# Editing a minibinder against stage V sporulation protein S

The target is stage V sporulation protein S from Bacillota.

Target sequence: MEVLKVSAKSTPNSVAGALAGVIRERGAAEIQAIGAGALNQSIKAIAIARGLSPQVELTSFVSQPLQIFKLRVKNEQR

Starting binder: SSFRDAVRRFRRAALKLRKNQPAEELLELAEAMDELYEEFKKENPSDEEVDKLDRYLAKTVRIALSDDATEEEFEAIQ

Predicted structure:
């Protein structure tokens, strides 16, 4: 599973492009974010990616201690 | 207040998502989080208050996006 690390300073458009590219090449990706700010940027990136490619779908969300979030995203057509 | 309005907007956006995550509703959630942080900053919060808000936001987002959230958890964010 390809992992994309997102921070509060990440640009949602750039993350969305990377996300779409990983999903296109590998069928799925995992976003790892620490803190609510990074989580916010991740949600924006997923929304942008879904706007570009409607088959993109968030398939799981796992919260861990220390505000670590793992969001798995895949191409539902696959 | 503007902060309380932002909190209500955020809760409403989170409740719409449950297991249905269209791009528009994901973006609405992220924008509500941005507004909430902007209004919160105006109150010059301590680091502890910021951390508490971060935990609240992260918990609410987890409930909204998780496929294993309980009905009790959903009721708690209303």
């Amino acid at each position: 599973m390809e992992v994309l690390k997102v921070s509060a300073k990440s640009t949602p458009n750039s993350v969305a492009g990377a996300l779409a590219g990983v999903i296109r090449e590998r069928g799925a990706a995992e976003i790892q974010a620490i803190g609510a700010g990074a989580l916010n940027q991740s949600i924006k990136a997923i929304a942008i990616a879904r706007g570009l490619s409607p088959q993109v779908e968030l398939t799981s969300f796992v919260s861990q201690p220390l505000q670590i979030f793992k969001l798995r995203v895949k191409n539902e057509q696959r | 207040s503007s902060f309380r309005d932002a909190v209500r907007r955020f809760r409403r956006a989170a409740l719409k998502l449950r297991k249905n995550q269209p791009a528009e509703e994901l973006l609405e959630l992220a924008e509500a989080m941005d507004e909430l942080y902007e209004e919160f900053k105006k109150e010059n919060p301590s680091d502890e208050e910021v951390d508490k808000l971060d935990r609240y936001l992260a918990k609410t987002v987890r409930i909204a996006l998780s496929d294993d959230a309980t009905e009790e958890e959903f009721e708690a964010i209303q």

All structures and binding effects described here come from computation rather than experiment.

## Design 1

The starting binder is the first baseline. D34->N/S66->P changes its D34, which hydrogen-bonds to target N40 and forms a salt bridge with K44, and loop residue S66, which grazes target F61.

The pair is predicted to be very harmful and is dropped. No reliable bound arrangement emerges. Lost charge or a proline-constrained loop could be responsible.

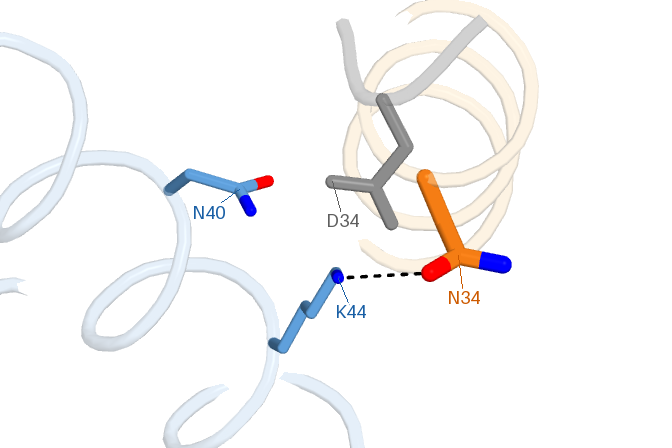
Binder edit D34->N beside target N40 and K44, with the old side chain gray, the new one orange and target residues blue. The close-ups each come from a single predicted structure, whose polar contacts are dashed; some don't hold up in repeat predictions, and the text doesn't count them.

## Design 2

D34->Q/V61->S replaces the same aspartate and, in binder helix 3, a valine resting against target L39, I43 and F61.

The predicted effect is harmless but brings no gain, so the baseline stands. Binder Q34 hydrogen-bonds to target K44, the serine retains only target F61, and binder D54 shifts from target A36 to Q67. Apparently neither the salt bridge nor the valine is indispensable.

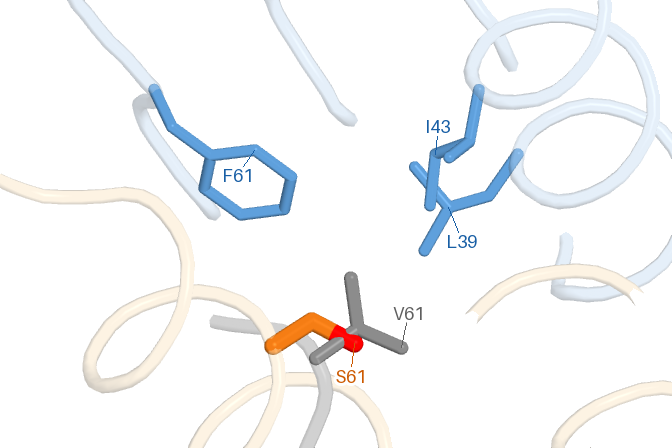
Binder edit V61->S with target L39, I43 and F61.

## Design 3

D51->N neutralizes a helix 3 residue that just brushes target Q67.

This is predicted to make little difference and is not kept. The asparagine has no lasting target contact, suggesting that the original contributes little here.

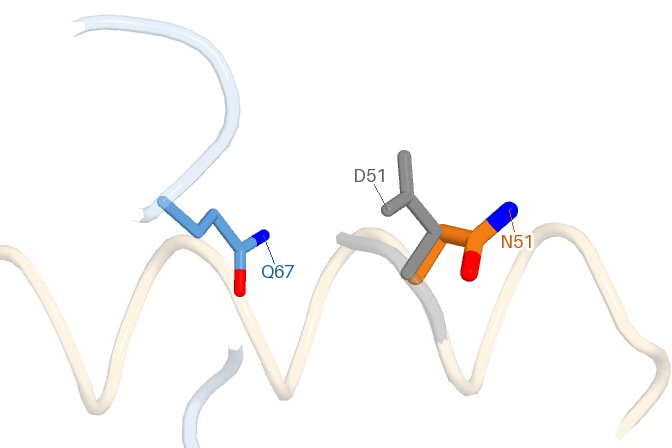
Binder edit D51->N near target Q67.

## Design 4

In Q21->L/M33->T, the outgoing loop glutamine lies against target L58 and makes a backbone hydrogen bond to target R50. The helix 2 methionine touches target N40.

These edits are predicted to be harmful and are discarded. The binder cannot be placed reliably, so contacts offer no explanation.

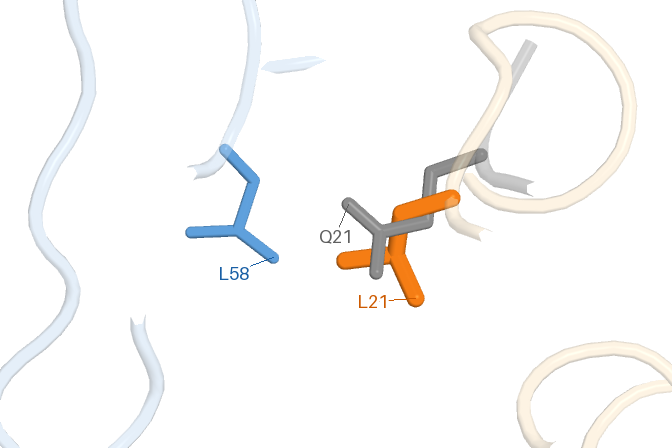
Binder edit Q21->L near target L58.

## Design 5

D34->E/A58->E lengthens the acid facing target N40 and K44 and replaces a helix 3 alanine touching target F69.

Predicted to be harmless, the pair leaves the baseline in place. Binder E34 keeps the salt bridge, while E58 meets target A36, Q67 and F69 and hydrogen-bonds to the A36 backbone. Binder position 58 seems to have room for a longer side chain.

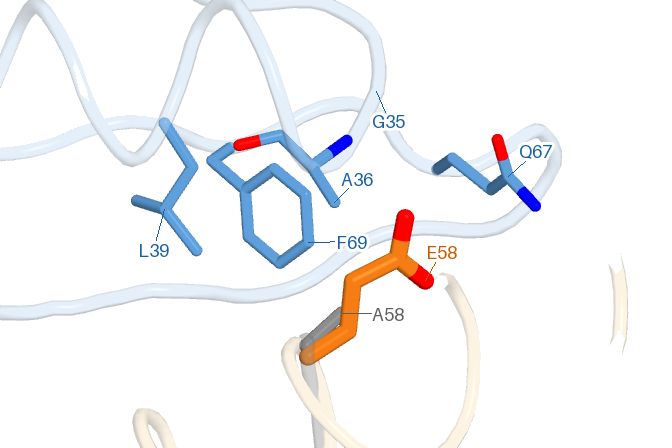
Binder edit A58->E among target G35, A36, L39, Q67 and F69.

## Design 6

A30->L/V61->A enlarges a helix 2 residue against target K44 and shrinks the valine on target L39, I43 and F61.

The combination is predicted to be severely harmful and is rejected, with no dependable model of the complex. Since a small serine is tolerated at binder position 61, crowding by leucine is a plausible, though unproven, cause.

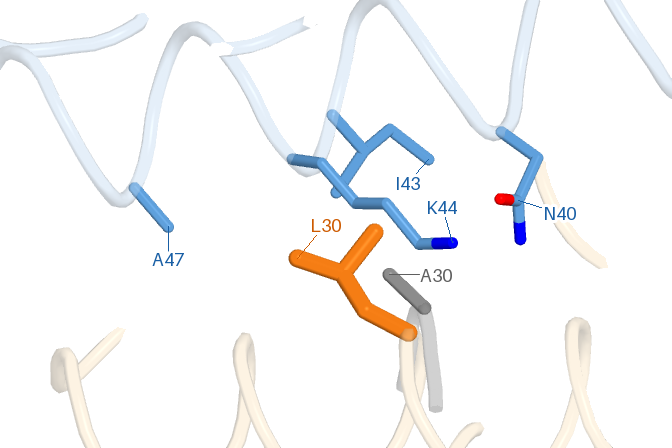
Binder edit A30->L with target N40, I43, K44 and A47.

## Design 7

L26->S/L65->M replaces two leucines, one in helix 2 on target I43 and A47, the other in helix 3 on target L58 and F61.

A harmful effect is predicted, so both leucines stay. The serine reaches only target A47, and the methionine merely skims target L58. Binder A23 and V61 also lose target A47 and L39, respectively. Thinner hydrophobic packing probably explains the decline.

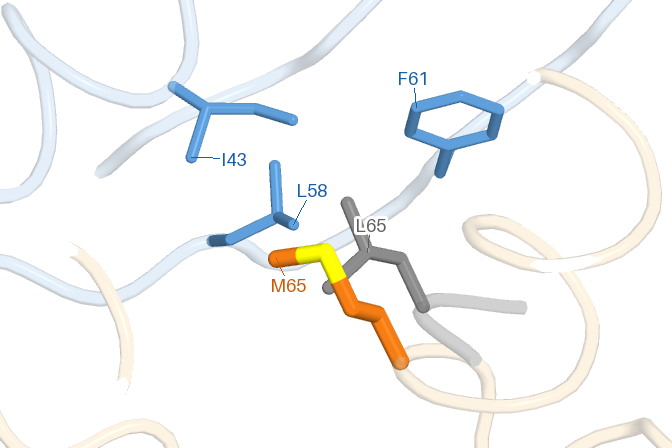
Binder edit L65->M with target I43, L58 and F61.

## Design 8

V61->T swaps a methyl for a hydroxyl in the side chain contacting target L39, I43 and F61.

The edit is predicted to be harmless, and the baseline holds. Threonine gives up target I43 but keeps L39 and F61, probably because its shape resembles valine's.

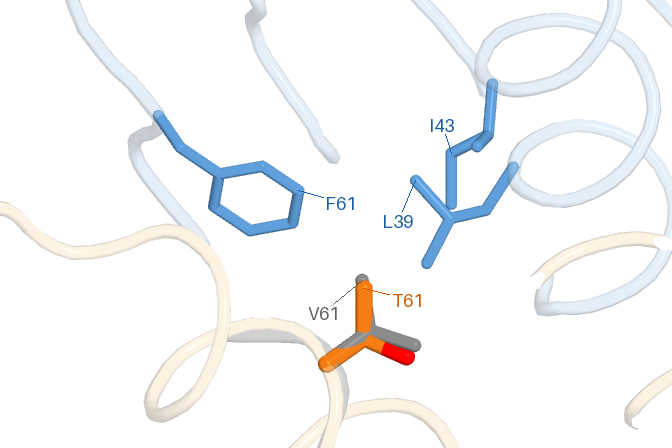
Binder edit V61->T facing target L39, I43 and F61.

## Design 9

Q21->Y/A23->D changes the glutamine contacting target R50 and L58 and a helix 2 alanine against target A47 and R50.

The predicted result is neutral, and neither edit is retained. Tyrosine lies on target L58 and T59, and aspartate forms a salt bridge with target R50. These gains, with added packing on target A36, may offset the lost backbone hydrogen bond and reduced packing on target I43, A47 and F61.

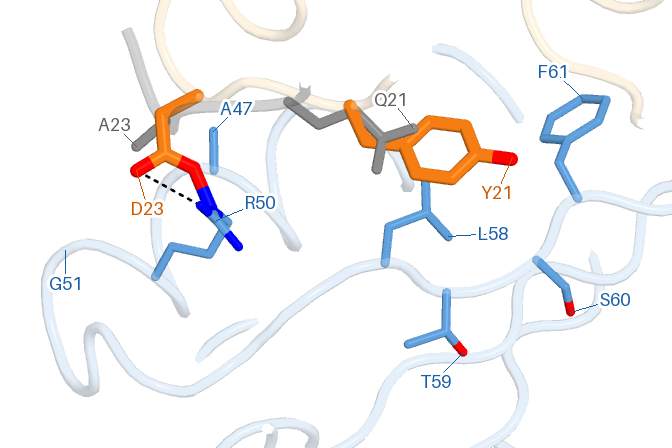
Binder edits Q21->Y/A23->D with target residues including A47, R50, L58 and T59.

## Design 10

V61->K/S66->T alters the valine on target L39, I43 and F61, together with the serine at the edge of target F61.

This design is predicted to be harmful and is set aside. Lysine still reaches target L39 and I43, while threonine only brushes target S60 and F61. A charge in this nonpolar patch may cost more than new contacts with target A36 and N40 repay.

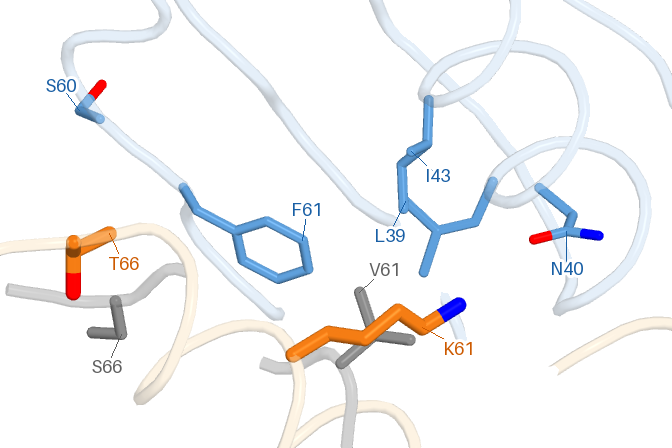
Binder edits V61->K/S66->T with target L39, N40, I43, S60 and F61.

## Design 11

Y37->M replaces a helix 2 tyrosine in glancing contact with target A36 and G37.

The edit is predicted to be helpful and enters the baseline. Methionine settles against target A36 and N40, and binder M33 also reaches A36. A flexible chain likely fits this helix surface better than a rigid ring, although binder D34 loses its hydrogen bond to target N40 and binder A23 leaves target A47.

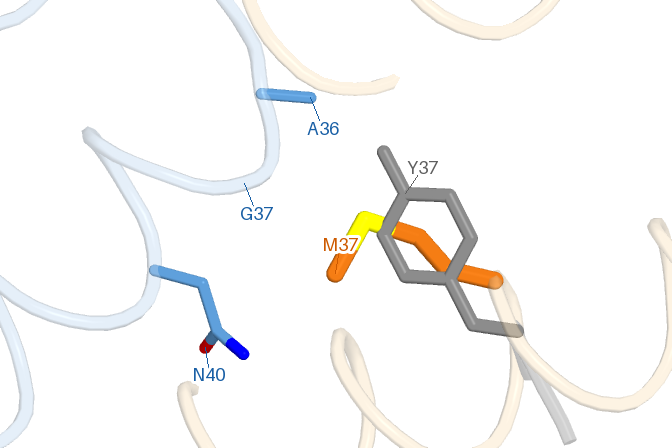
Binder edit Y37->M beside target A36, G37 and N40.

## Design 12

N20->E/D54->L changes a loop asparagine with a backbone hydrogen bond to target R50 and a helix 3 aspartate lightly touching target A36 and Q67.

Together they are predicted to be very harmful, and neither is kept. Glutamate has no steady partner. Leucine meets target A36, Q67 and F69, but binder A58 moves from target F69 to F61, and binder L26 loses target I43. The new packing may pull the binder out of register.

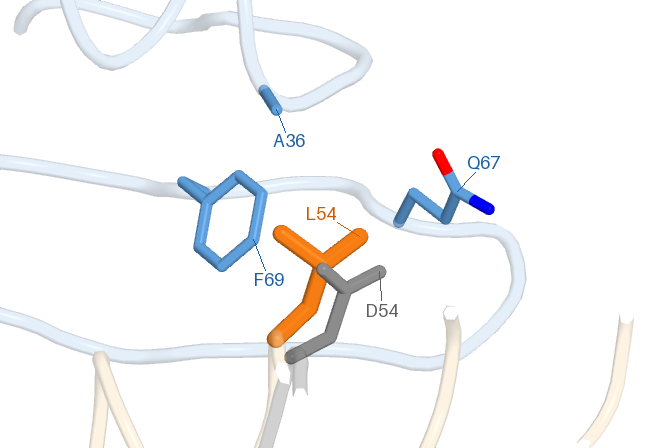
Binder edit D54->L near target A36, Q67 and F69, with the old binder overlaid on the new pose.

## Design 13

Q21->N/M33->Q shortens the glutamine at target R50 and L58 and replaces the methionine now covering target A36, L39 and N40.

The prediction is strongly harmful, leaving the baseline unchanged. Asparagine keeps the backbone bond but loses target L58. Binder Q33 touches target N40 and hydrogen-bonds to the A36 backbone, yet gives up L39, while binder M37 loses target N40. New hydrogen bonds apparently cannot replace the lost packing.

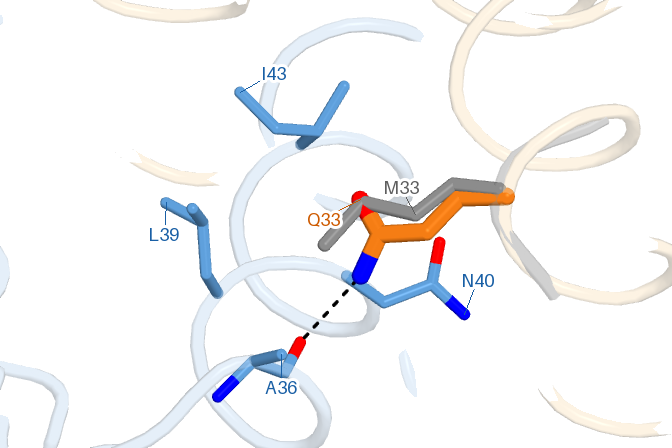
Binder edit M33->Q with target A36, L39, N40 and I43.

## Design 14

L57->I/D67->K changes a helix 3 leucine on target A36 and reverses the charge of a loop residue with no stable target contact.

Predicted to be helpful, both edits join the baseline. Lysine forms a salt bridge with E57 on a target strand, isoleucine only grazes target A36, and binder D54 gains a hydrogen bond to target Q67. Charge complementarity is a plausible reason, though neither edit is tested alone.

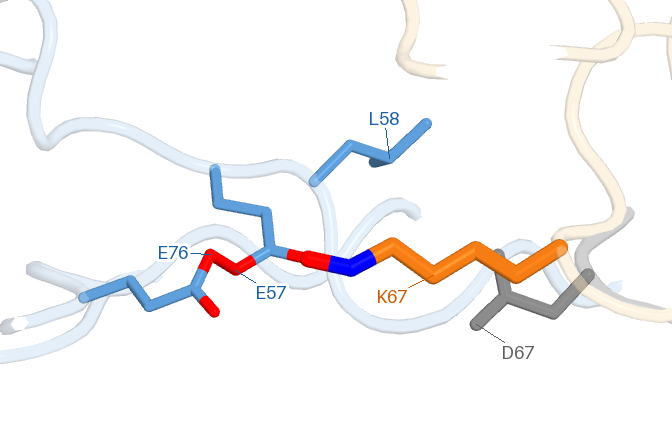
Binder edit D67->K near target E57, L58 and E76.

## Design 15

A58->L/L65->F enlarges the alanine on target F69 and the leucine on target L58 and F61.

The pair is predicted to be harmful and is dropped. The new leucine spans target G35, L39, Q67 and F69, and phenylalanine keeps its predecessor's partners. Binder M33 loses target A36, and binder D54 its bond to target Q67, but the contacts do not clearly explain the result.

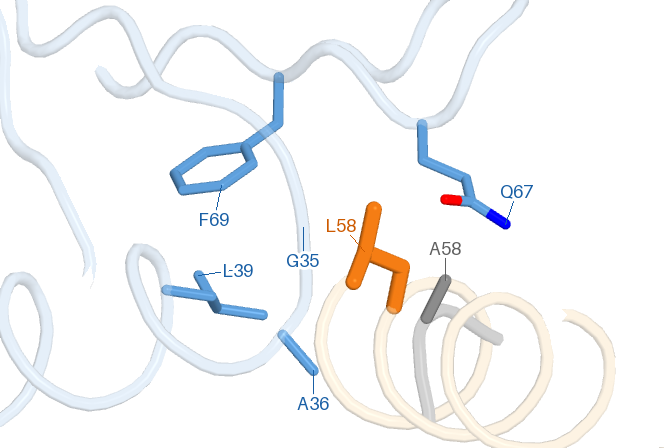
Binder edit A58->L among target G35, A36, L39, Q67 and F69.

## Design 16

A58->L/V61->S again replaces the alanine on target F69, this time with the valine touching target L39 and F61.

This pairing is predicted to be helpful and is carried forward. Leucine again spans target G35, L39, Q67 and F69, while serine only skims the valine's partners. Binder D51 now hydrogen-bonds to target Q67, and binder D54 to the target A36 backbone. Comparison with design 15 suggests that the leucine's value depends on its neighbours: serine may leave room that valine and phenylalanine do not.

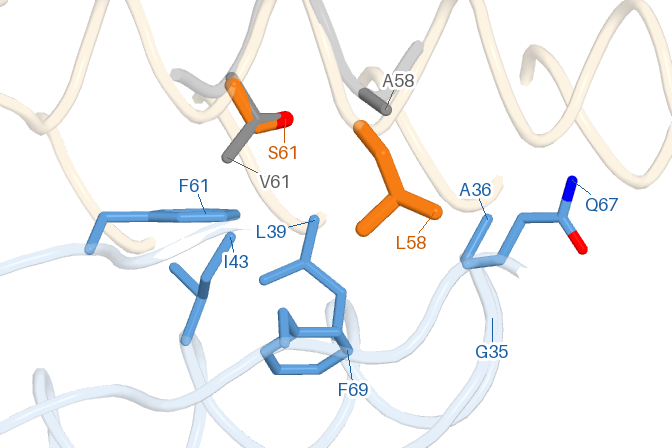
Binder edits A58->L/V61->S with target residues including G35, L39, F61, Q67 and F69.

## What this target wants from a binder

Design 16 is the best overall, carrying Y37->M/L57->I/A58->L/V61->S/D67->K, and is predicted to be far better than the starting binder.

Final binder: SSFRDAVRRFRRAALKLRKNQPAEELLELAEAMDELMEEFKKENPSDEEVDKLDRYILKTSRIALSKDATEEEFEAIQ

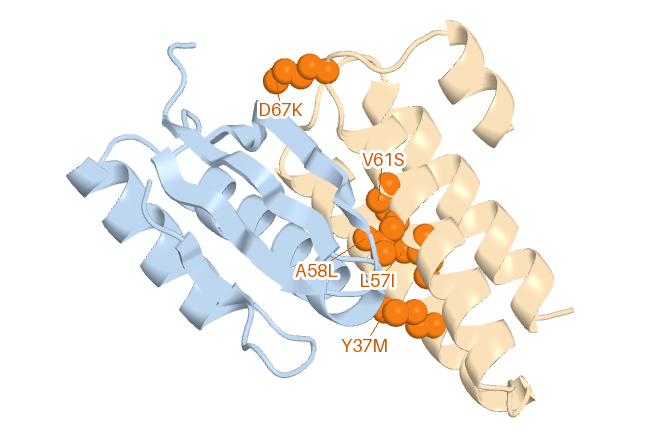
The final complex, with the target pale blue, the binder pale orange and side chains that differ from the start as orange spheres.

The predictions favor a largely nonpolar face spread across two binder helices. In helix 2, L26 and a small A30 cover target I43, K44 and A47, while flexible M33 and M37 cover target A36, G37, L39 and N40. In helix 3, L65 meets target I43, L58 and F61, and the binder's own L58, paired with a small S61, reaches target L39 and F69. Only the benefit of binder M37 is isolated by a single edit.

Around this face, the favored design has complementary polar groups. Binder D34 pairs with target K44, though glutamate and glutamine appear tolerated, and binder K67 pairs with target E57. Binder Q21, D51 and D54 hydrogen-bond to target R50, Q67 and A36, respectively.

The predictions disfavor binders with polar residues at 26 or 33, extra bulk at 30, lysine at 61, methionine or phenylalanine at 65, proline at 66, or N20->E/D54->L. Each warning rests on paired edits, so the responsible residue remains uncertain.